Substitutions in a nanobody designed against a Thiocapsa phosphopantetheine-binding protein

The target is a phosphopantetheine-binding protein from an unclassified Thiocapsa: MFDDIEETLRDIISKSLKVDKDLIQKDSSLEDWGGDSLDFIETLFAIETQFDIGLPDVGGGRDLNFEKLANMVREQVAKRS

The starting binder is a nanobody (VHH) of 120 residues: QVQLQESGGGLVQAGGSLRLSCAASGSTLYAIAWGWYRQAPGKQRELLASISWDGSTNYADSVKDRFTISRDNAKNTVYLQINSLKPEDTAVYYCNSERVSRGGEEYNYWGQGTQVTVSS

Co-folded model of the target and the binder:
């Protein structure tokens, strides 16, 4: 379950931002992966669609890395009724 | 759908400081930018500071040494620290947020404003 969420997230991010999965490291951020704001927003919507969840408002700053994004997704999946 | 609420304004003596807050609620749209503006009576609304989705900031030259924009994404809130206030800073201060829908449509949302009055 947990590994599946992270692998699915890496697939979504890689496709949406056209970035190699190997660059989507636990401590890297969307800013490091080279997308613009619309690419970032489309990625978040794709994640919401894939997992049937709503994410809180997020930014592309260095405080939001892959590990934090994955934790947010896990939390929202767990709350889904 | 998005509602923005400013707070933290008031009456302050020249040389003083205030921290303005703007909280968003009801949002199903993601922010691509936040901005702080002000408008004094009889003047045009003036952009003071903005913060983009990636955390980069921009400031009007008139305030860049005195004002600082910041955000707390977890609280869906943006802040403006306003220091070394002068009587000419007296105005209504407005928060703005640029947001994007799933269809890629861009929307601008505005708060109702918070009054800052600087006495000599």

The site on the target combines a helical surface with a neighboring loop. The helical part carries hydrophobic Leu30, Leu38, Phe40, Ile41, Leu44 and Phe45, polar Ser37 and Thr49, and acidic Asp39, Glu42 and Glu48. The loop runs from Leu55 to Gly61, includes acidic Asp57 and ends in three glycines.

All structures and binding effects are computed rather than measured. Residues are numbered sequentially along each chain, without an antibody numbering scheme, and belong to the binder unless assigned to the target. Each design is compared with the parent sequence, meaning the best one up to that point.

The first design changes Tyr30 to Arg and Ile32 to Thr, both in CDR1. The starting binder cannot be placed reliably on the target, so neither original residue has known contacts. In predicted binding, the variant underperforms the parent sequence. Its placement is also uncertain, leaving no contacts to explain the result.

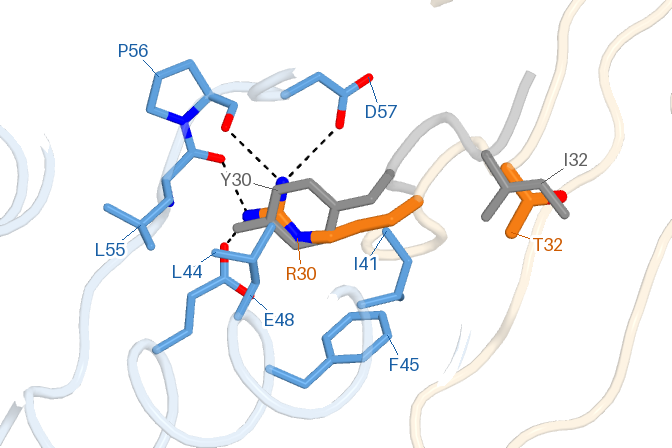
Tyr30 to Arg and Ile32 to Thr near target Ile41, Phe45 and Glu48, with old side chains gray, new ones orange and target residues blue. Throughout, dashed lines are the polar contacts of just the one model drawn; the description keeps to bonds found in a majority of the models.

Here Tyr30 to Ile is examined alone, against the same unplaced parent sequence. Modelled binding is diminished, and no dependable pose emerges. Isoleucine is hydrophobic but lacks the ring and hydroxyl of tyrosine, which suggests that hydrophobicity alone is insufficient here.

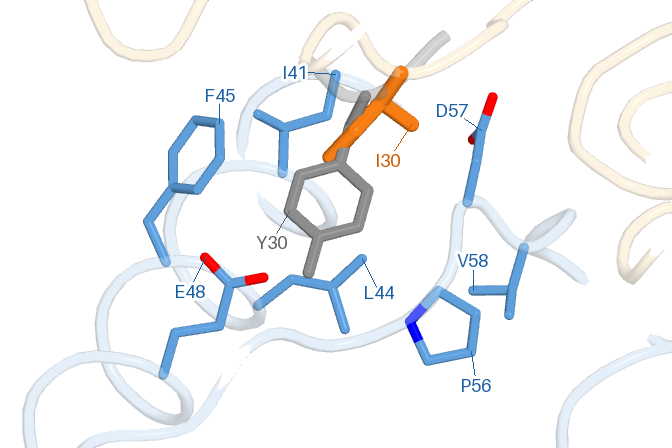
Tyr30 to Ile, with target Ile41, Leu44, Phe45 and Glu48.

The next design pairs Tyr30 to Ala with Asp54 to Arg in CDR2, again without defined starting contacts. The prediction is a loss for binding. The pose stays unresolved, and although removing a large aromatic side chain is a plausible cost, it cannot be separated from the charge reversal.

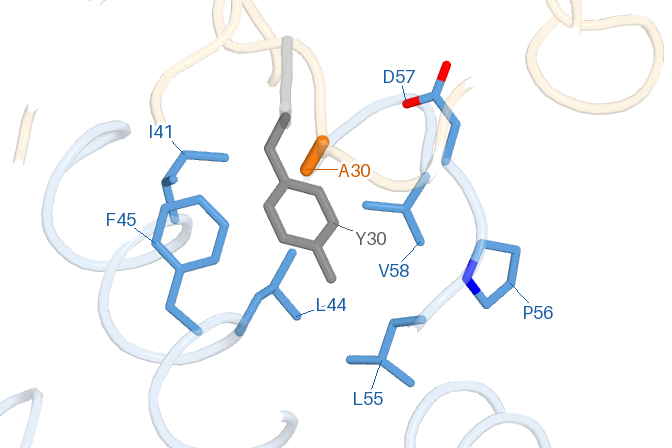
Tyr30 to Ala, with target Ile41, Leu44, Phe45 and Leu55.

Binding is next evaluated for Trp53 to Phe in CDR2, where the tryptophan's contacts are undetermined. The substitution is predicted to help, and it is carried forward. The binder now adopts a defined pose, with Phe53 against target Ser37, Phe40, Ile41, Val58, Gly59 and Gly60, and a hydrogen bond joining its backbone to that of target Gly60. The smaller, nonpolar ring probably fits between helix and loop better than the bulky indole.

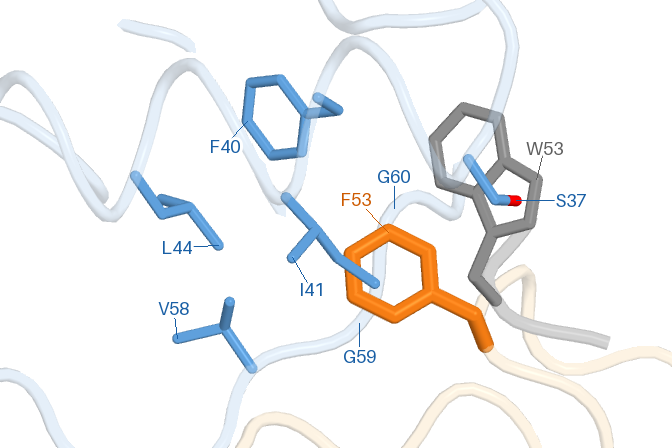
Trp53 to Phe, with target Ser37, Phe40, Ile41, Val58 and Gly60.

Thr28 to Gly in CDR1 is combined with Gly104 to Lys in CDR3. Thr28 only grazes target Phe45, and Gly104 has no persistent partner. With both applied, predicted binding is enhanced, and both enter the parent sequence. Gly28 remains marginal, whereas Lys104 lies along target Leu38 and Glu42, forms a salt bridge with target Asp39 and hydrogen bonds through its backbone to target Glu42. Elsewhere, Tyr30 reaches target Leu55 and Asn76 bonds to the backbone of target Asp57, while Ile32 leaves target Leu38 and Arg102 loses a salt bridge to target Glu48. A long, positive side chain seems suited to this acidic patch, although Gly28 may contribute too.

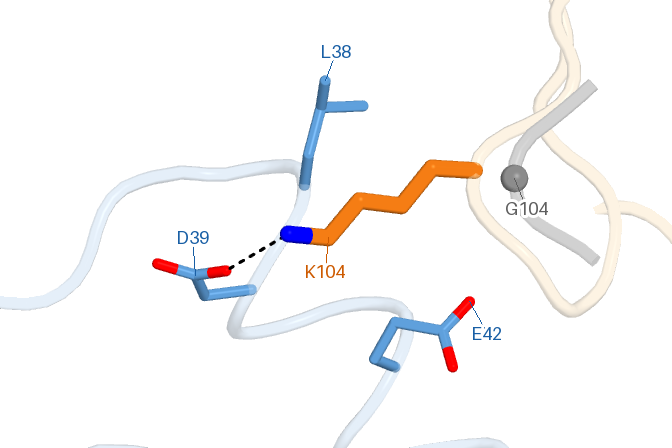
Gly104 to Lys, with target Leu38, Asp39 and Glu42.

Gly28 to Ala is tested with Arg102 to Met in CDR3. Gly28 brushes target Phe45, while Arg102 rests on that ring and hydrogen bonds to target Thr49. Judged against the parent sequence, the pair confers greatly diminished predicted binding. The pose becomes unreliable, perhaps because methionine cannot replace the polar contact of arginine, or because alanine restricts the CDR1 backbone.

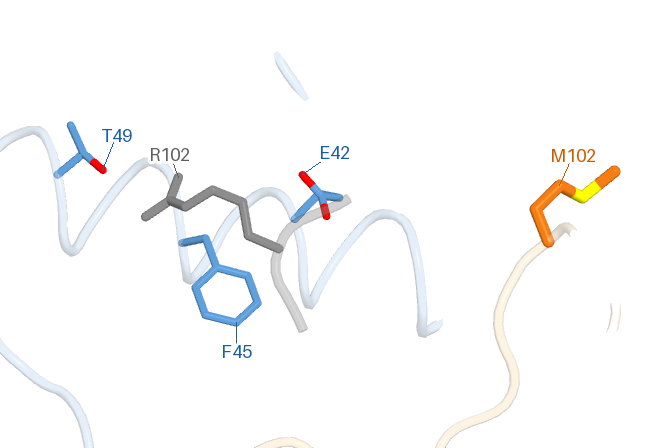
Arg102 to Met, laid onto the earlier design's pose, with target Glu42, Phe45 and Thr49.

Another design changes Asp54 to Leu and Lys104 to Arg. Asp54 lightly touches target Gly60 and Gly61, and Lys104 engages target Leu38, Asp39 and Glu42. The variant's computed binding falls below that of the parent sequence. Yet Arg104 keeps the lysine's interactions, Leu54 settles against target Gly60, Tyr30 gains target Val58 and Ile32 gains target Ile41. The contacts do not explain the decline.

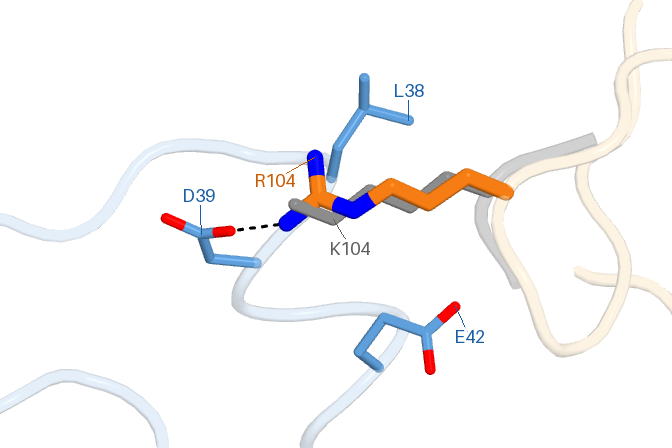
Lys104 to Arg, with target Leu38, Asp39 and Glu42.

Here Tyr30 to Gly is examined. The tyrosine sits against target Ile41, Leu44, Phe45, Glu48, Leu55 and Asp57, and hydrogen bonds to target Glu48. Predicted binding is sharply diminished, and the binder loses its defined placement. Since this single substitution removes the whole side chain, Tyr30 appears to be an anchor spanning helix and loop, though added backbone flexibility may also matter.

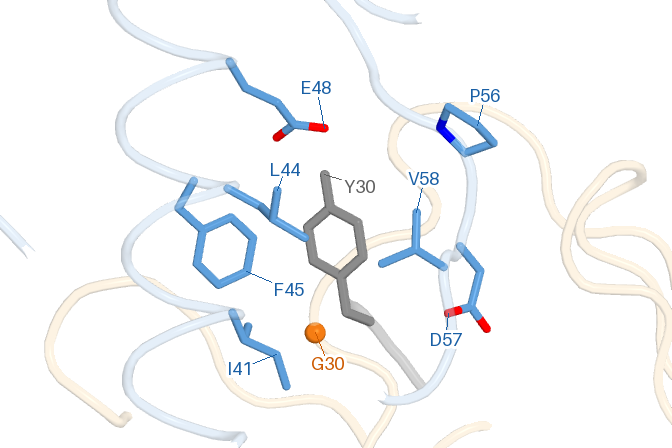
Tyr30 to Gly, with target Ile41, Leu44, Phe45, Glu48 and Asp57.

Asp54 to His is paired with Val100 to Ile in CDR3. Asp54 skims target Gly60 and Gly61, while Val100 fits against target Leu38 and Ile41. The pair amounts to a large loss in modelled binding. His54 hydrogen bonds to target Ser37, but Ile100 retains only target Leu38. Arg102 and Lys104 gain salt bridges to target Glu48 and Glu42, respectively, while Tyr30 loses target Leu55, Phe53 loses target Val58 and Ala31 loses its backbone hydrogen bond to target Asp57. Either larger side chain may push the binder away from the target loop.

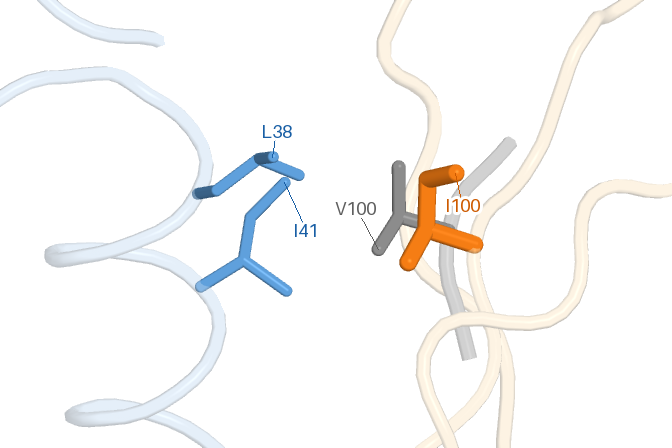
Val100 to Ile, with target Leu38 and Ile41.

Binding is evaluated for Arg99 to Tyr, which replaces a CDR3 residue that forms a salt bridge with target Asp57. The substitution is predicted to hurt severely. Tyr99 finds no lasting contact, and the links from Tyr30, Ala31 and Phe53 to target Leu55, Asp57 and Val58 again disappear. Arg99 probably holds the binder against the target loop, a role that a new salt bridge from Arg102 to target Glu48 does not fill.

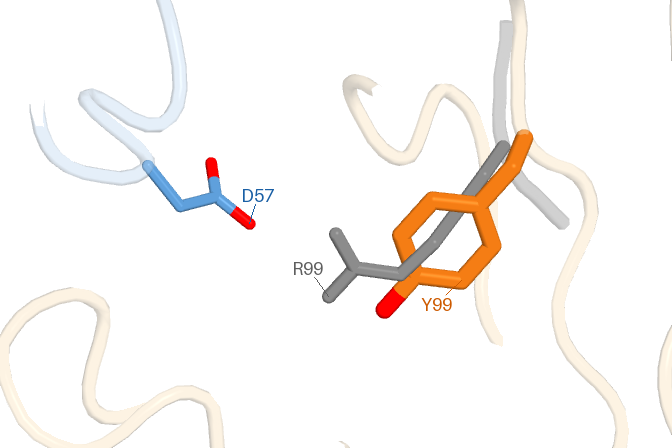
Arg99 to Tyr, with target Asp57.

Phe53 to Tyr adds a hydroxyl to the ring lodged between target Ser37, Phe40 and Ile41 and the target loop. With it applied, binding is expected to be greatly reduced. Tyr53 keeps target Ser37 and Gly60, including the backbone bond, and reaches target Leu30, but gives up target Phe40, Ile41, Val58 and Gly59. Arg102 and Lys104 gain salt bridges, yet Asn76 and Gly103 lose hydrogen bonds and Lys104 leaves target Leu38. The largely nonpolar pocket apparently cannot take the hydroxyl without displacing the ring.

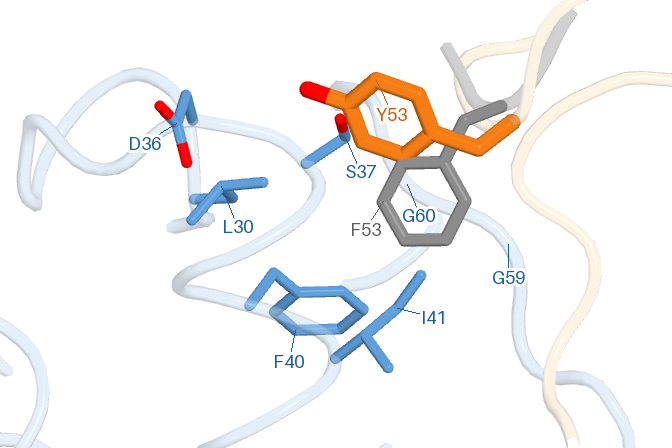
Phe53 to Tyr, with target Leu30, Ser37, Phe40, Ile41 and Gly60.

Ala31 to Asp in CDR1 accompanies Val100 to Met. The Ala31 backbone bonds to target Asp57, and Val100 contacts target Leu38 and Ile41. Relative to the parent sequence, the design confers much weaker predicted binding, with no trustworthy pose. Asp31 may be repelled by target Asp57, or methionine may be too long for the space that valine occupies.

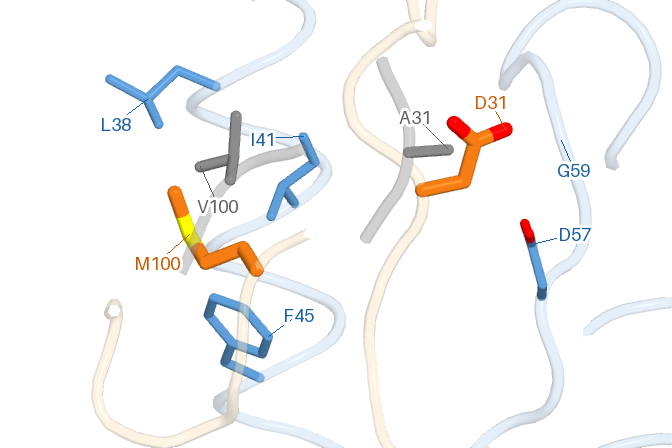
Val100 to Met and Ala31 to Asp, with target Leu38, Ile41 and Asp57.

Leu29 to Thr in CDR1 accompanies Glu106 to Arg in CDR3. Leu29 makes only glancing contact with target Phe45 and Asp57, as does Glu106 with target Leu38. The variant's predicted binding far outperforms that of the parent sequence, and both substitutions are kept. The new residues remain just as peripheral, so direct contacts do not account for the gain. Reversing a negative charge near an acidic target may improve long-range attraction, and threonine may suit an exposed position, but neither effect is isolated.

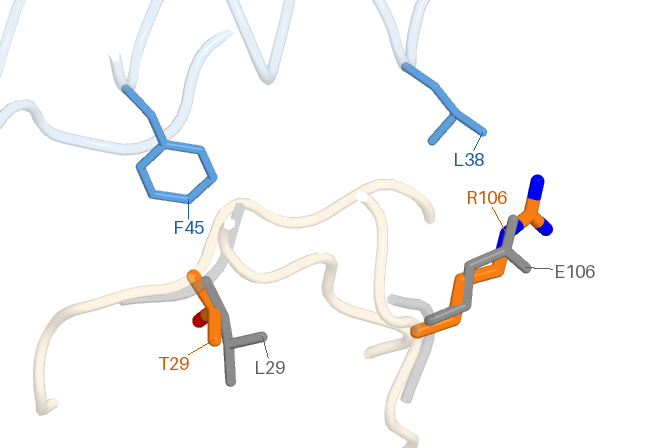
Leu29 to Thr and Glu106 to Arg, with target Leu38 and Phe45.

Here Tyr30 to Asn and Phe53 to Ile are examined together. Tyr30 covers target Ile41, Leu44, Phe45, Glu48 and Leu55, and Phe53 fills the pocket by target Phe40 and Val58. Computed binding is strongly diminished, and the pose is no longer defined. The smaller replacements probably cannot fill the space left by the two rings.

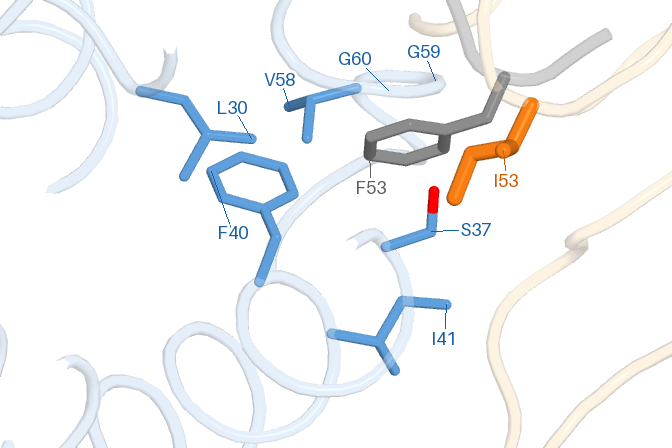
Phe53 to Ile, with target Ser37, Phe40, Ile41 and Val58.

Tyr30 to Arg is combined with Arg106 to Phe. Tyr30 supplies ring packing and a hydrogen bond to target Glu48, while Arg106 just reaches target Leu38. The combination is a large predicted loss. Arg30 contacts target Ile41, Leu44 and Phe45, forms a salt bridge with target Glu48 and bonds to the backbone of target Leu55 and Pro56, whereas Phe106 has no stable partner. Framework Asn73 trades packing against target Asp57 for a bond to target Gly59, Gly103 loses its bond to target Glu42, and Lys104 leaves target Leu38. A flexible arginine may replace the ring poorly, and the charge lost at position 106 may add to the cost.

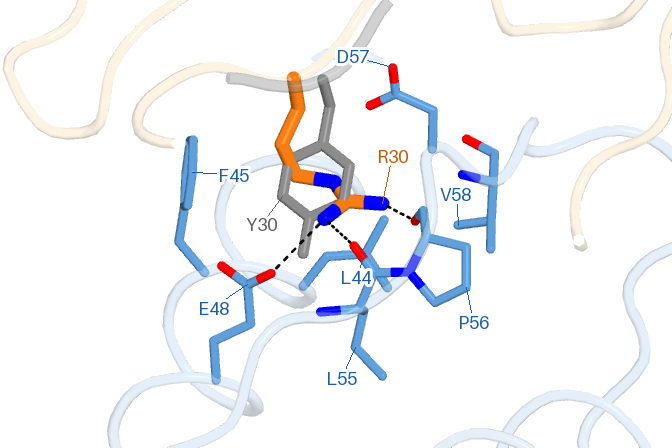
Tyr30 to Arg, with target Phe45, Glu48, Leu55 and Pro56.

Binding is evaluated for Tyr30 to Trp with Ile32 to Lys. Tyr30 occupies the patch around target Leu44, and Ile32 is at the edge of target Leu38. The pair greatly hurts modelled binding and leaves the binder without a dependable placement. Tryptophan may be too bulky, although the lysine could equally be responsible.

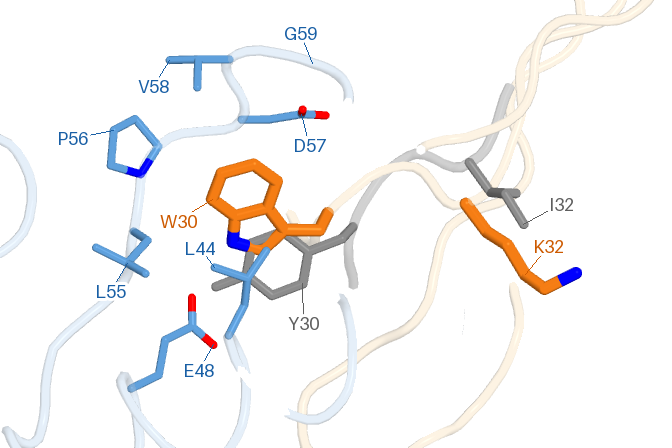
Tyr30 to Trp and Ile32 to Lys, with target Leu44, Glu48, Leu55 and Asp57.

Gly28 to Ser is paired with Tyr30 to Arg. Gly28 grazes target Phe45, while Tyr30 packs against it and bonds to target Glu48. With both applied, expected binding is much reduced. Ser28 stays marginal, and Arg30 again forms its salt bridge and its bonds to the target backbone. Ile32 gains target Ile41, but Ala31 and Asn73 lose their interactions with target Asp57, and Phe53 loses target Val58. Since Arg106 is retained this time, suspicion of Arg30 grows, though it is never tested alone.

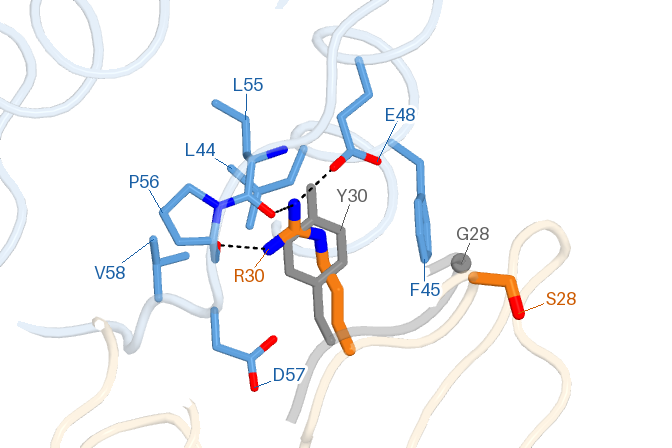
Tyr30 to Arg and Gly28 to Ser, with target Phe45, Glu48, Leu55 and Pro56.

Gly28 to Gln is tested with Arg99 to Tyr, replacing the light contact with target Phe45 and the salt bridge to target Asp57. Compared with the parent sequence, the design confers far poorer predicted binding. Neither new residue engages the target steadily. Ile32 gains target Leu38 and Ile41, and Phe53 gains a backbone bond to target Gly61, but the same loop contacts vanish as with Arg99 to Tyr alone. The missing salt bridge is therefore the likely main cause.

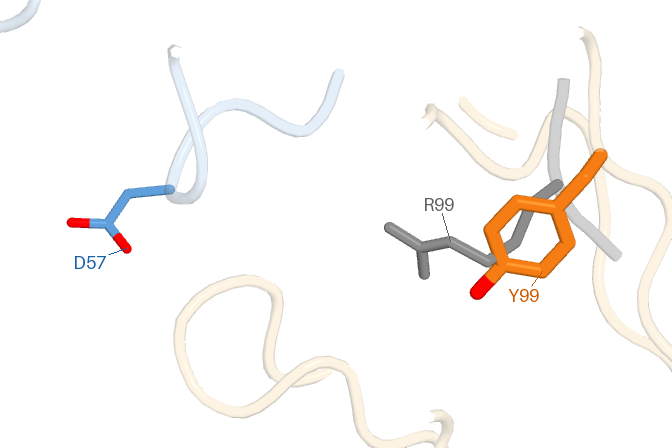
Arg99 to Tyr, shown beside target Asp57.

Arg99 to His is combined with Arg102 to Glu. Arg99 pairs with target Asp57, while Arg102 lies on target Phe45 and hydrogen bonds to its backbone and to target Thr49. In predicted binding, the variant underperforms the parent sequence by a wide margin. His99 scarcely reaches target Asp57, and Glu102 keeps only the packing. Ile32 gains target Ile41, but Tyr30, Asn73 and Gly103 lose interactions with target Leu55, Asp57 and Glu42, respectively. Removing two positive charges and adding a negative one probably suits this acidic surface poorly.

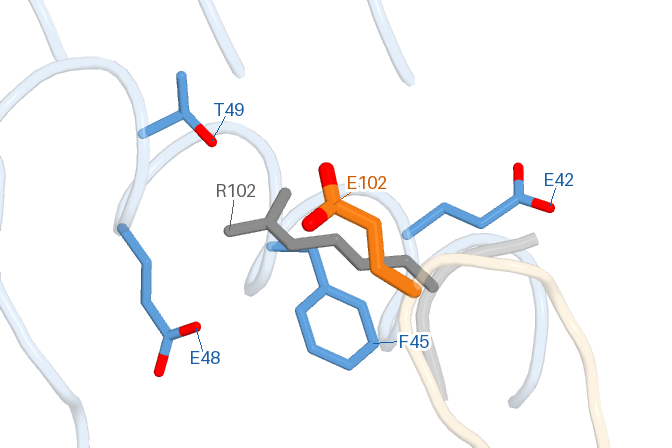
Arg102 to Glu, with target Glu42, Phe45, Glu48 and Thr49.

The best design overall carries Thr28 to Gly, Leu29 to Thr, Trp53 to Phe, Gly104 to Lys and Glu106 to Arg. It has a confidently modelled interface and is predicted to bind far better than the starting binder.

Its sequence is: QVQLQESGGGLVQAGGSLRLSCAASGSGTYAIAWGWYRQAPGKQRELLASISFDGSTNYADSVKDRFTISRDNAKNTVYLQINSLKPEDTAVYYCNSERVSRGKERYNYWGQGTQVTVSS

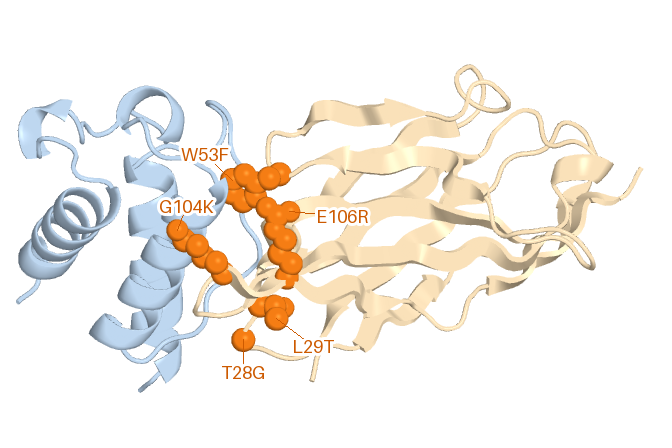
The final complex, with the target pale blue, the binder pale orange and side chains that differ from the start as orange spheres.

Against this target, the predictions favor two aromatic anchors between helix and loop. Position 30 prefers tyrosine, whose ring covers target Ile41, Leu44, Phe45 and Leu55 and whose hydroxyl can bond to target Glu48. Position 53 prefers phenylalanine against target Phe40, Ile41 and Val58. A compact Val100 adds packing against target Leu38 and Ile41.

Around this core, the predictions favor long, positive side chains in CDR3: Arg99 at target Asp57, Arg102 at target Phe45 and Thr49, Lys104 at target Asp39 and Glu42, and possibly Arg106 at the rim. The Ala31 backbone and framework Asn73 and Asn76 also hold target Asp57, while the Gly103 backbone bonds to target Glu42.

The predictions disfavor replacing Tyr30 or Arg99 and enlarging or hydroxylating the ring at position 53. Paired substitutions argue more tentatively against larger residues at positions 28 and 100 and acidic ones at 31 and 102. Extra salt bridges do not rescue predicted binding in designs that lose their existing contacts with the target loop.